Researcher: The target is acyl carrier protein from Pseudomonadota: MSTKLESEVISVVESALELKPGQLGAESKAEEIEKWDSLGQLSILVALDKLFDGKIATITDMAEADSMPRILAILRQHALI

The starting nanobody, numbered sequentially, is: QVQLQESGGGLVQAGGSLRLSCAASGNISSFINMGWYRQAPGKERELVASILILGFTYYADSVKGRFTISRDNAKNTVYLQMNSLKPEDTAVYYCAAALKPGRSILRLEEEDADYWGQGTQVTVSS

The two are predicted to dock like this:
């Protein structure tokens, strides 16, 4: 229904990874971030699914999205941001 | 003392369908990943499908479009709907479950499974 801002998504992912404010940006990649391992990826998915009212679990491509550019692109593709 | 119990296997003709179920018993939290492996005689055990706690699925290429995995988190139960069965699908099917995420987020890798069922035979006749 209502879309979310890109900055809200970045903040949610940052918090899910237990990063300090400002440590995650729109170009961040899992390979650059130690906390973005398989547990971190699951935490991101849980947090994003909550942010988008359960819609993320229906988007198969999101499960393996391991960078902010990829996550944001998928969300835009599905009109969620 | 978690136990996984498969059911629903049997003999079916090619083109037919079967639905496998795997129920976990014991007082446990929800599994992060649950799935199905199969092993045909003389072959290595292979991952058929797995489903993450949020509902993300993985399918082996050989079963995509024919098999559907689903789960009921409240019952700690995973299902495999097997349609358009082929003789090549003949195998013992094993339920597997993991309490924690493994090296792969989607795939329930064999080394990451914490629990295994005893297996159920699926035989597809031509």
């Amino acid at each position: 229904m209502s879309t979310k801002l890109e900055s809200e998504v970045i903040s949610v992912v940052e918090s899910a990874l237990e990063l300090k404010p400002g440590q995650l940006g729109a170009e961040s990649k899992a390979e650059e971030i130690e906390k973005w391992d398989s547990l971190g990826q699951l935490s991101i998915l849980v947090a994003l699914d909550k942010l988008f009212d359960g819609k993320i679990a229906t988007i198969t491509d999101m499960a393996e999205a391991d960078s902010m550019p990829r996550i944001l692109a998928i969300l835009r593709q599905h009109a969620l941001i | 003392q978690v136990q996984l119990q498969e059911s629903g296997g049997g003999l079916v003709q090619a083109g037919g369908s079967l639905r496998l179920s795997c129920a976990a018993s014991g007082n446990i939290s929800s599994f992060i990943n649950m799935g199905w492996y199969r092993q045909a005689p003389g072959k290595e055990r292979e991952l058929v499908a797995s489903i993450l706690i949020l509902g993300f699925t993985y399918y082996a290429d050989s079963v995509k479009g024919r098999f559907t995995i689903s789960r009921d988190n409240a019952k700690n139960t995973v299902y495999l709907q097997m349609n358009s069965l082929k003789p090549e699908d003949t195998a013992v099917y094993y339920c597997a479950a993991a309490l924690k995420p493994g090296r792969s987020i989607l795939r329930l890798e064999e080394e990451d499974a914490d629990y295994w069922g005893q297996g159920t035979q699926v035989t597809v006749s031509s």

Modeller: Every structure and binding effect here is computed, and nothing has been measured.

Researcher: The binder's F56, in CDR2, lies against the target's L45, I56, A57, T60 and A63. Which is predicted to bind more tightly, the F56N variant or the starting design?

Modeller: The starting design. The variant has no reliable pose, probably because a small polar amide covers this mostly hydrophobic patch poorly.

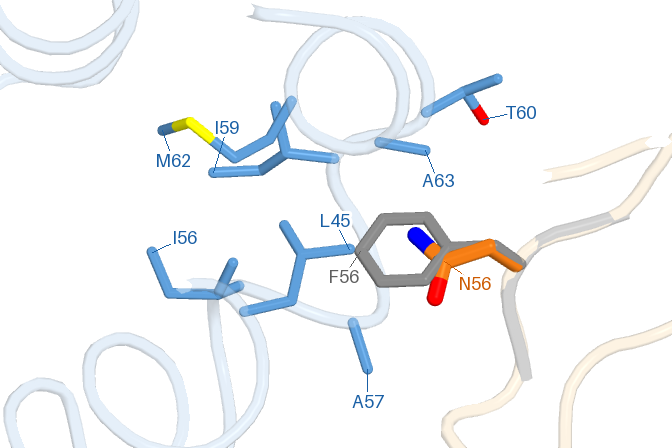
F56N overlaid on the earlier pose near target L45, I56 and A57, with the old side chain gray, the new one orange and target residues blue. Throughout, dashed lines are the polar contacts of just the one model drawn; a bond that most other predictions lack is treated as absent in the text.

Researcher: The binder's L54 touches target L45 and V46, G55 has no steady partner, and G102 in CDR3 hydrogen-bonds through its backbone to target S38. Does predicted binding rise with L54I, G55A and G102Y together?

Modeller: No, it falls, and the pose becomes uncertain. Branching at 54 or replacing either glycine could strain the loops, but the effects can't be separated.

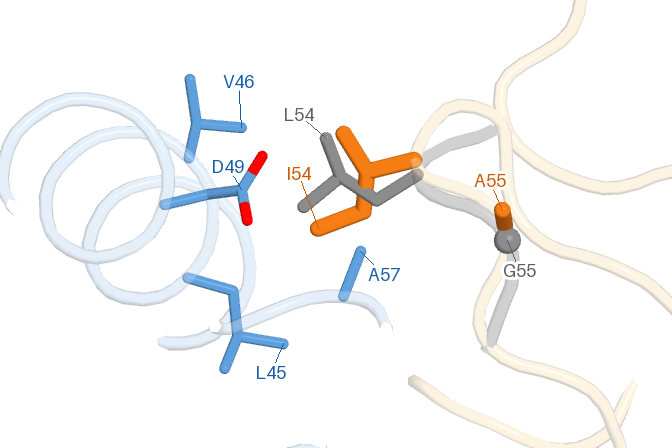
L54I and G55A near target L45, V46, D49 and A57.

Researcher: I105, in CDR3, rests on target L42. Would I105Y be a gain or a loss?

Modeller: A large predicted loss, with no convincing placement of the binder. The broad, hydroxyl-tipped ring may fit poorly where an aliphatic chain sat.

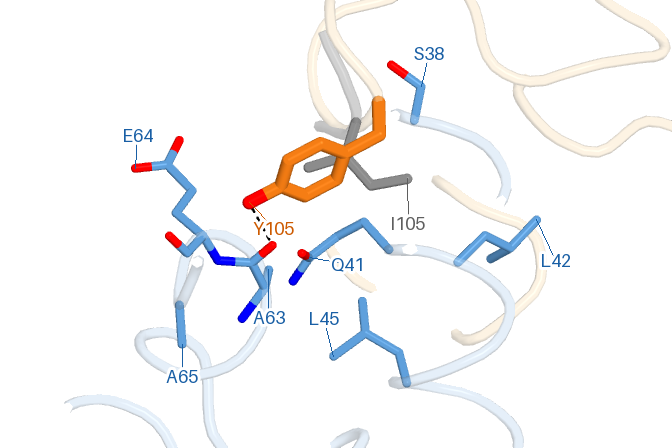
I105Y near target Q41, L42 and L45.

Researcher: K100, in CDR3, makes no lasting target contact. How does the K100R variant compare with the starting design?

Modeller: They look equivalent in predicted binding, so the change is not kept. Binder S104 gains a hydrogen bond to target E64, but R100 keeps the positive charge and still has no steady partner.

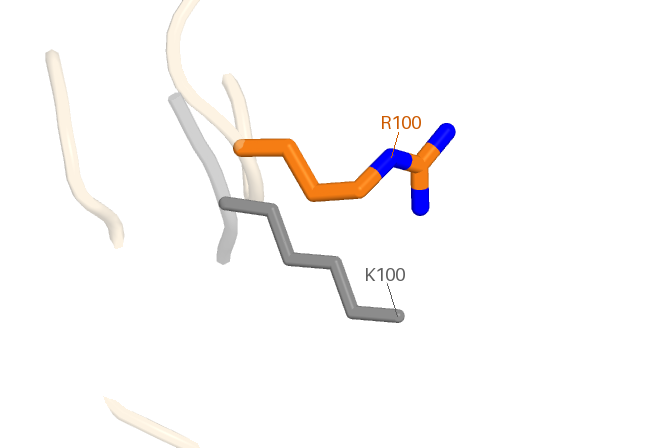
K100R, with no target residue close enough to draw.

Researcher: Does binding rise when F56M, K100R and I105L are combined? F56 covers the patch around target L45, K100 has no partner, and I105 meets L42.

Modeller: Yes, it is predicted to rise, and this becomes the current lead. M56 holds L45, I56 and A57, while L105 reaches Q41 and L45 as well as L42. Binder L106 loses target E64. Leucine's wider reach may help, though no change is isolated here.

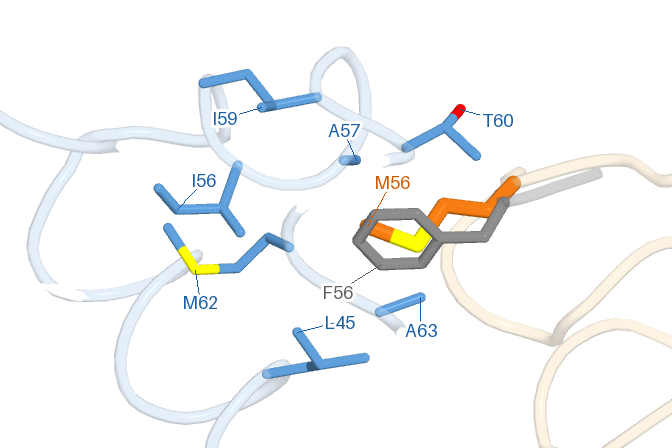
F56M near target L45, I56 and A57.

Researcher: The binder's L52, in CDR2, only grazes target L42 and L45. Is L52Y a gain or a loss?

Modeller: A large loss in the predictions, and no pose can be trusted. Light contact need not mean spare room, and tyrosine may crowd the interface.

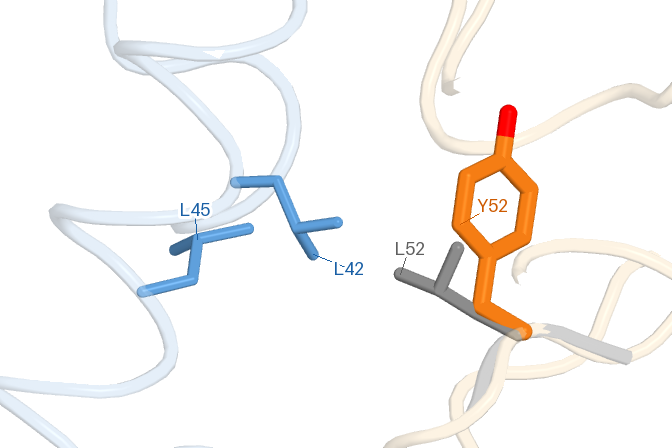
L52Y near target L42 and L45.

Researcher: M56 touches target L45, I56 and A57. Which is expected to bind better, the M56F variant or the current lead?

Modeller: Neither, so M56 stays. Phenylalanine adds target A63 and binder L106 regains E64, but L105 loses L45. Both side chains seem to suit the patch, which points tentatively to I105L as the source of the earlier gain.

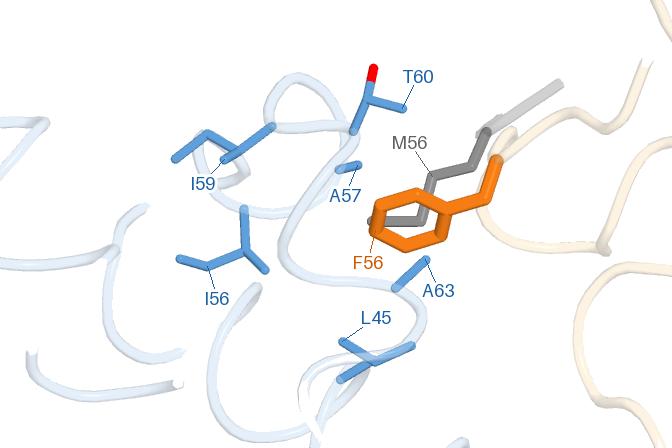
M56F near target L45, I56, A57 and A63.

Researcher: At that same position, does predicted binding rise with M56I?

Modeller: No, it falls. The isoleucine meets target A57, T60 and A63 but misses L45 and I56. Binder L105 also loses L45, although L106 picks up T60 and E64. Hydrophobicity alone seems insufficient without the reach of methionine or phenylalanine.

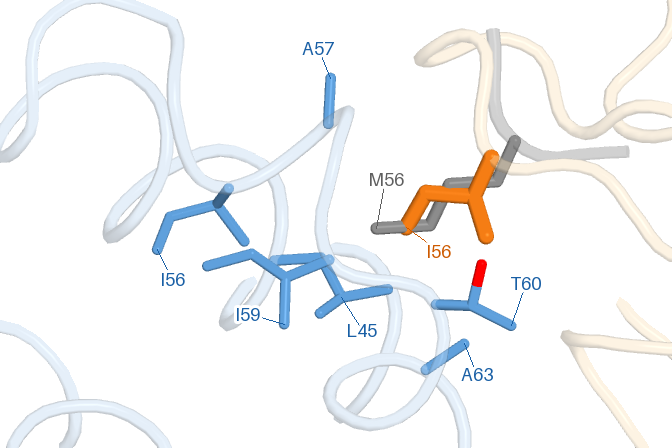
M56I near target L45, I56, A57, T60 and A63.

Researcher: P101, in CDR3, sits against target S38 and L39. Would P101H help or hurt?

Modeller: It is predicted to hurt badly, leaving the pose unresolved. Proline restricts the backbone and may hold this loop in shape, which histidine cannot do in the same way.

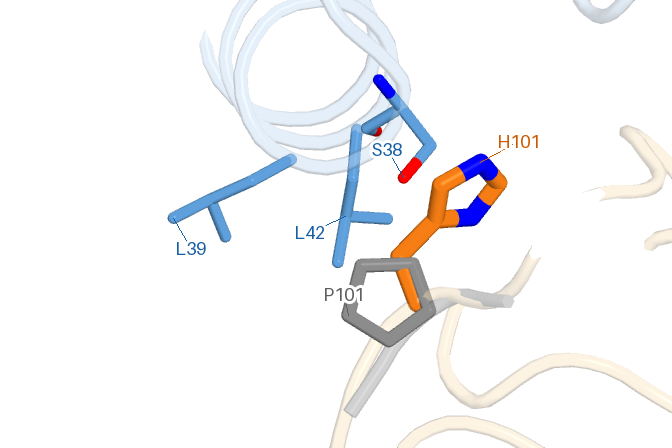
P101H overlaid on the earlier pose near target S38, L39 and L42.

Researcher: In the current lead, L54 contacts target L45, D49 and A57. Which has the stronger predicted binding, that design or the L54M variant?

Modeller: The variant, which becomes the current lead. M54 keeps those partners and adds V46, and binder M56 reaches T60. The longer, flexible chain probably follows the helical surface better, though G102 loses its bond to S38 and L106 leaves A63.

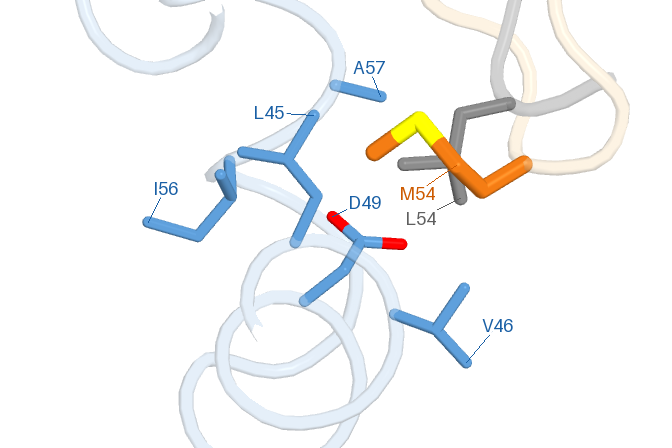
L54M near target L45, V46, D49 and A57.

Researcher: The binder's G55 and T57 just brush target A57 and T60, respectively, and P101 meets S38 and L39. Does binding rise with G55R, T57Y and P101I?

Modeller: No, it is predicted to fall sharply. R55 and Y57 remain marginal, while I101 adds target L42 and binder L106 regains A63. These contacts don't explain the drop. Losing glycine or proline may disturb the loops, but no single change can be blamed.

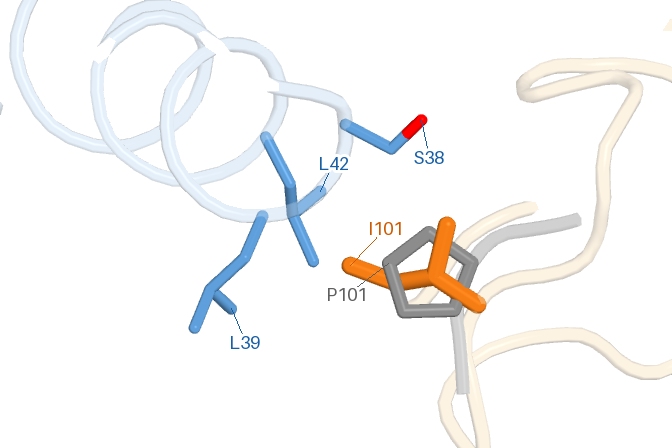
P101I near target S38, L39 and L42.

Researcher: L105 nestles against target Q41, L42 and L45. Is L105G a gain or a loss?

Modeller: A large computed loss, without a dependable pose. Removing the side chain probably leaves a gap over the target's leucines and loosens CDR3.

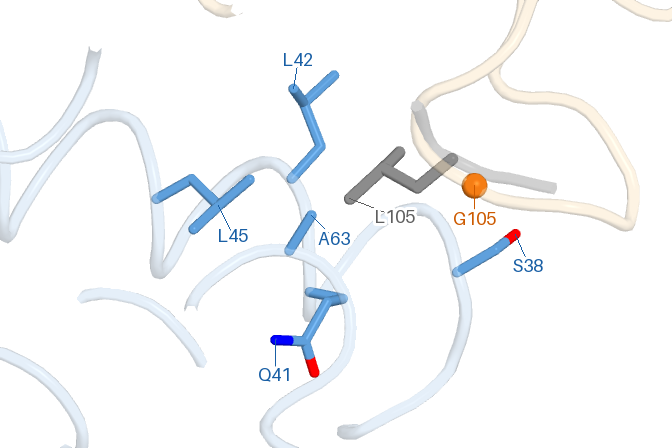
L105G overlaid on the earlier pose near target Q41, L42 and L45.

Researcher: I32, in CDR1, touches target L42. Which binds more tightly in the predictions, the I32P variant or the current lead?

Modeller: The variant, and it takes over as the current lead. P32 still touches L42, and now binder I53 does too. G102 recovers its bond to S38, and L105 adds A63. Proline may steady CDR1 and help the neighbouring loops settle.

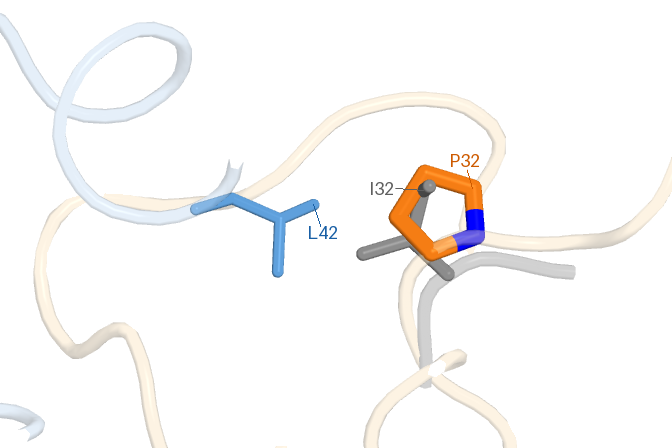
I32P beside target L42.

Researcher: L105 now contacts target Q41, L42, L45 and A63. Does predicted binding rise with L105W?

Modeller: No, it falls steeply, and the binder sits differently. W105 loses Q41 and spreads onto V46, D49, I56 and A57, which CDR2 covers in the current lead. The bulky ring probably forces a poorer arrangement despite touching more of the target.

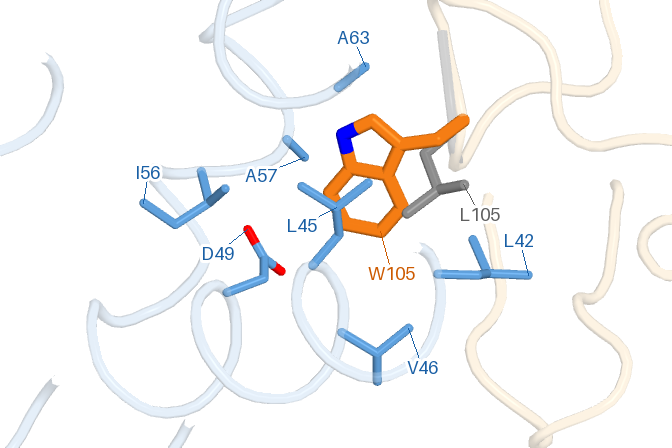
L105W near target L42, L45, V46 and I56, with the old binder overlaid on the new pose.

Researcher: T57 skims target T60, G102 bonds to S38, and L105 sits by L42 and L45. Would T57D, G102V and L105Y together be a gain or a loss?

Modeller: A large predicted loss, with no settled pose. Tyrosine at 105 is a suspect, given its earlier result alone, but the new charge at 57 or branching at 102 could contribute.

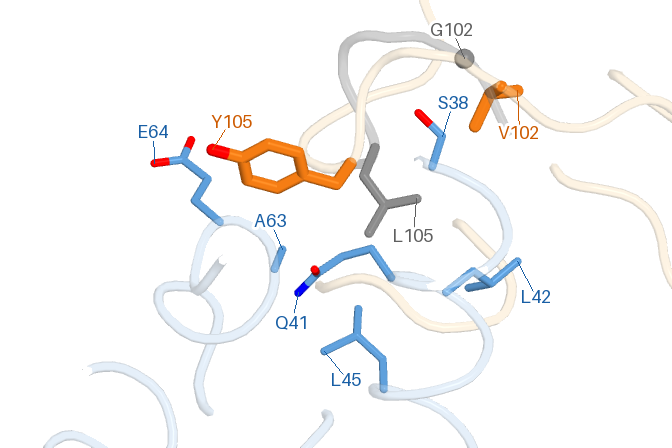
L105Y and G102V overlaid on the earlier pose near target S38, L42 and L45.

Researcher: G102 holds target S38 through its backbone. How does the G102H variant compare with the current lead?

Modeller: Their predicted binding is about the same, so glycine stays. H102 keeps the bond, binder R103 adds a backbone bond to S38, and L105 loses A63. A bond made by the main chain can apparently survive a different side chain.

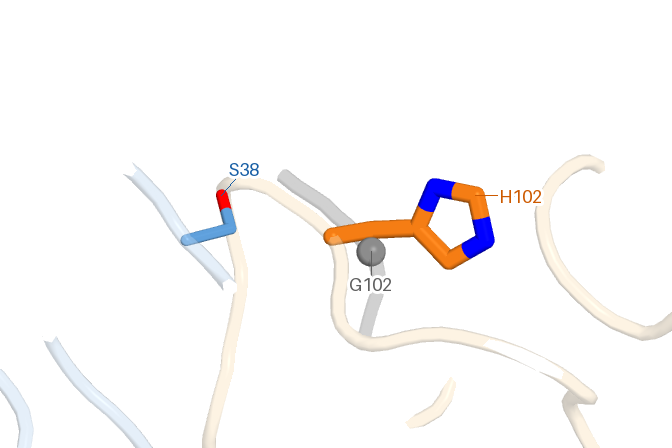
G102H beside target S38.

Researcher: G55, in CDR2, makes only faint contact with target A57. Does predicted binding rise with G55V?

Modeller: No, it falls a long way, and the pose is uncertain. Every variant replacing this glycine fares worse, though only this one isolates it. The loop may need a backbone shape that glycine adopts most easily.

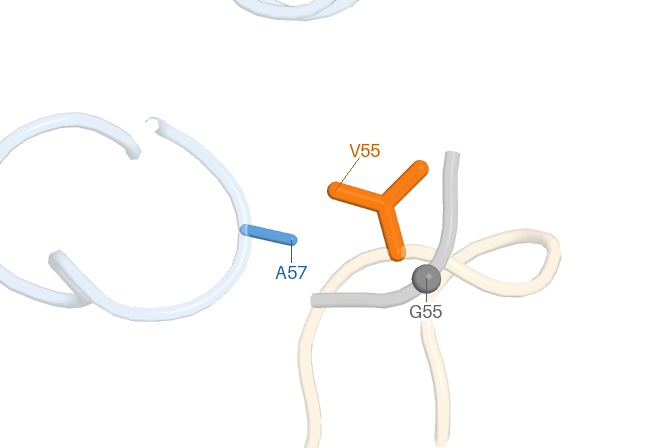
G55V beside target A57.

Researcher: Which design comes out best overall?

Modeller: The one carrying I32P, L54M, F56M, K100R and I105L. It has a confidently modelled interface and is predicted to bind far better than the start.

Its sequence is: QVQLQESGGGLVQAGGSLRLSCAASGNISSFPNMGWYRQAPGKERELVASILIMGMTYYADSVKGRFTISRDNAKNTVYLQMNSLKPEDTAVYYCAAALRPGRSLLRLEEEDADYWGQGTQVTVSS

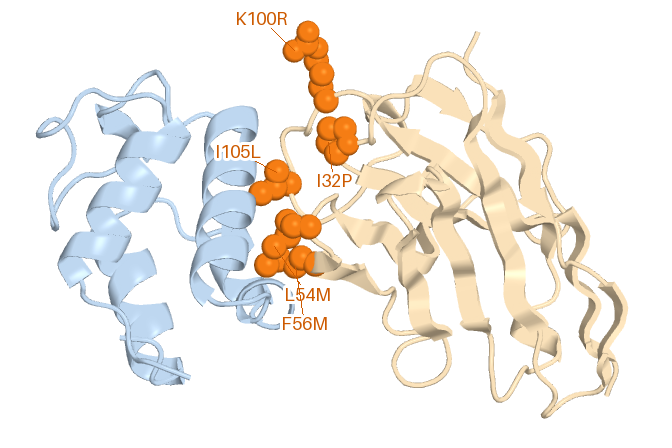
The whole final complex, with the target pale blue, the binder pale orange and side chains that differ from the start as orange spheres.

Researcher: What does this target want from a binder?

Modeller: The predictions favor well-fitted hydrophobic side chains over the helical surface around its L42 and L45. On the binder, that means leucine at 105 against both, methionine at 54 extending to V46 and D49, and methionine or phenylalanine at 56 reaching L45 and I56. P32 and I53 also meet target L42, while P101 covers S38 and L39. The backbone at 102 bonds to S38, with either glycine or histidine.

They also favor keeping G55 and P101, probably for loop shape. They disfavor tyrosine at 52, asparagine or isoleucine at 56, and tyrosine, tryptophan or glycine at 105. Extra contacts seem to help only when the side chain fits and the loops keep their shape.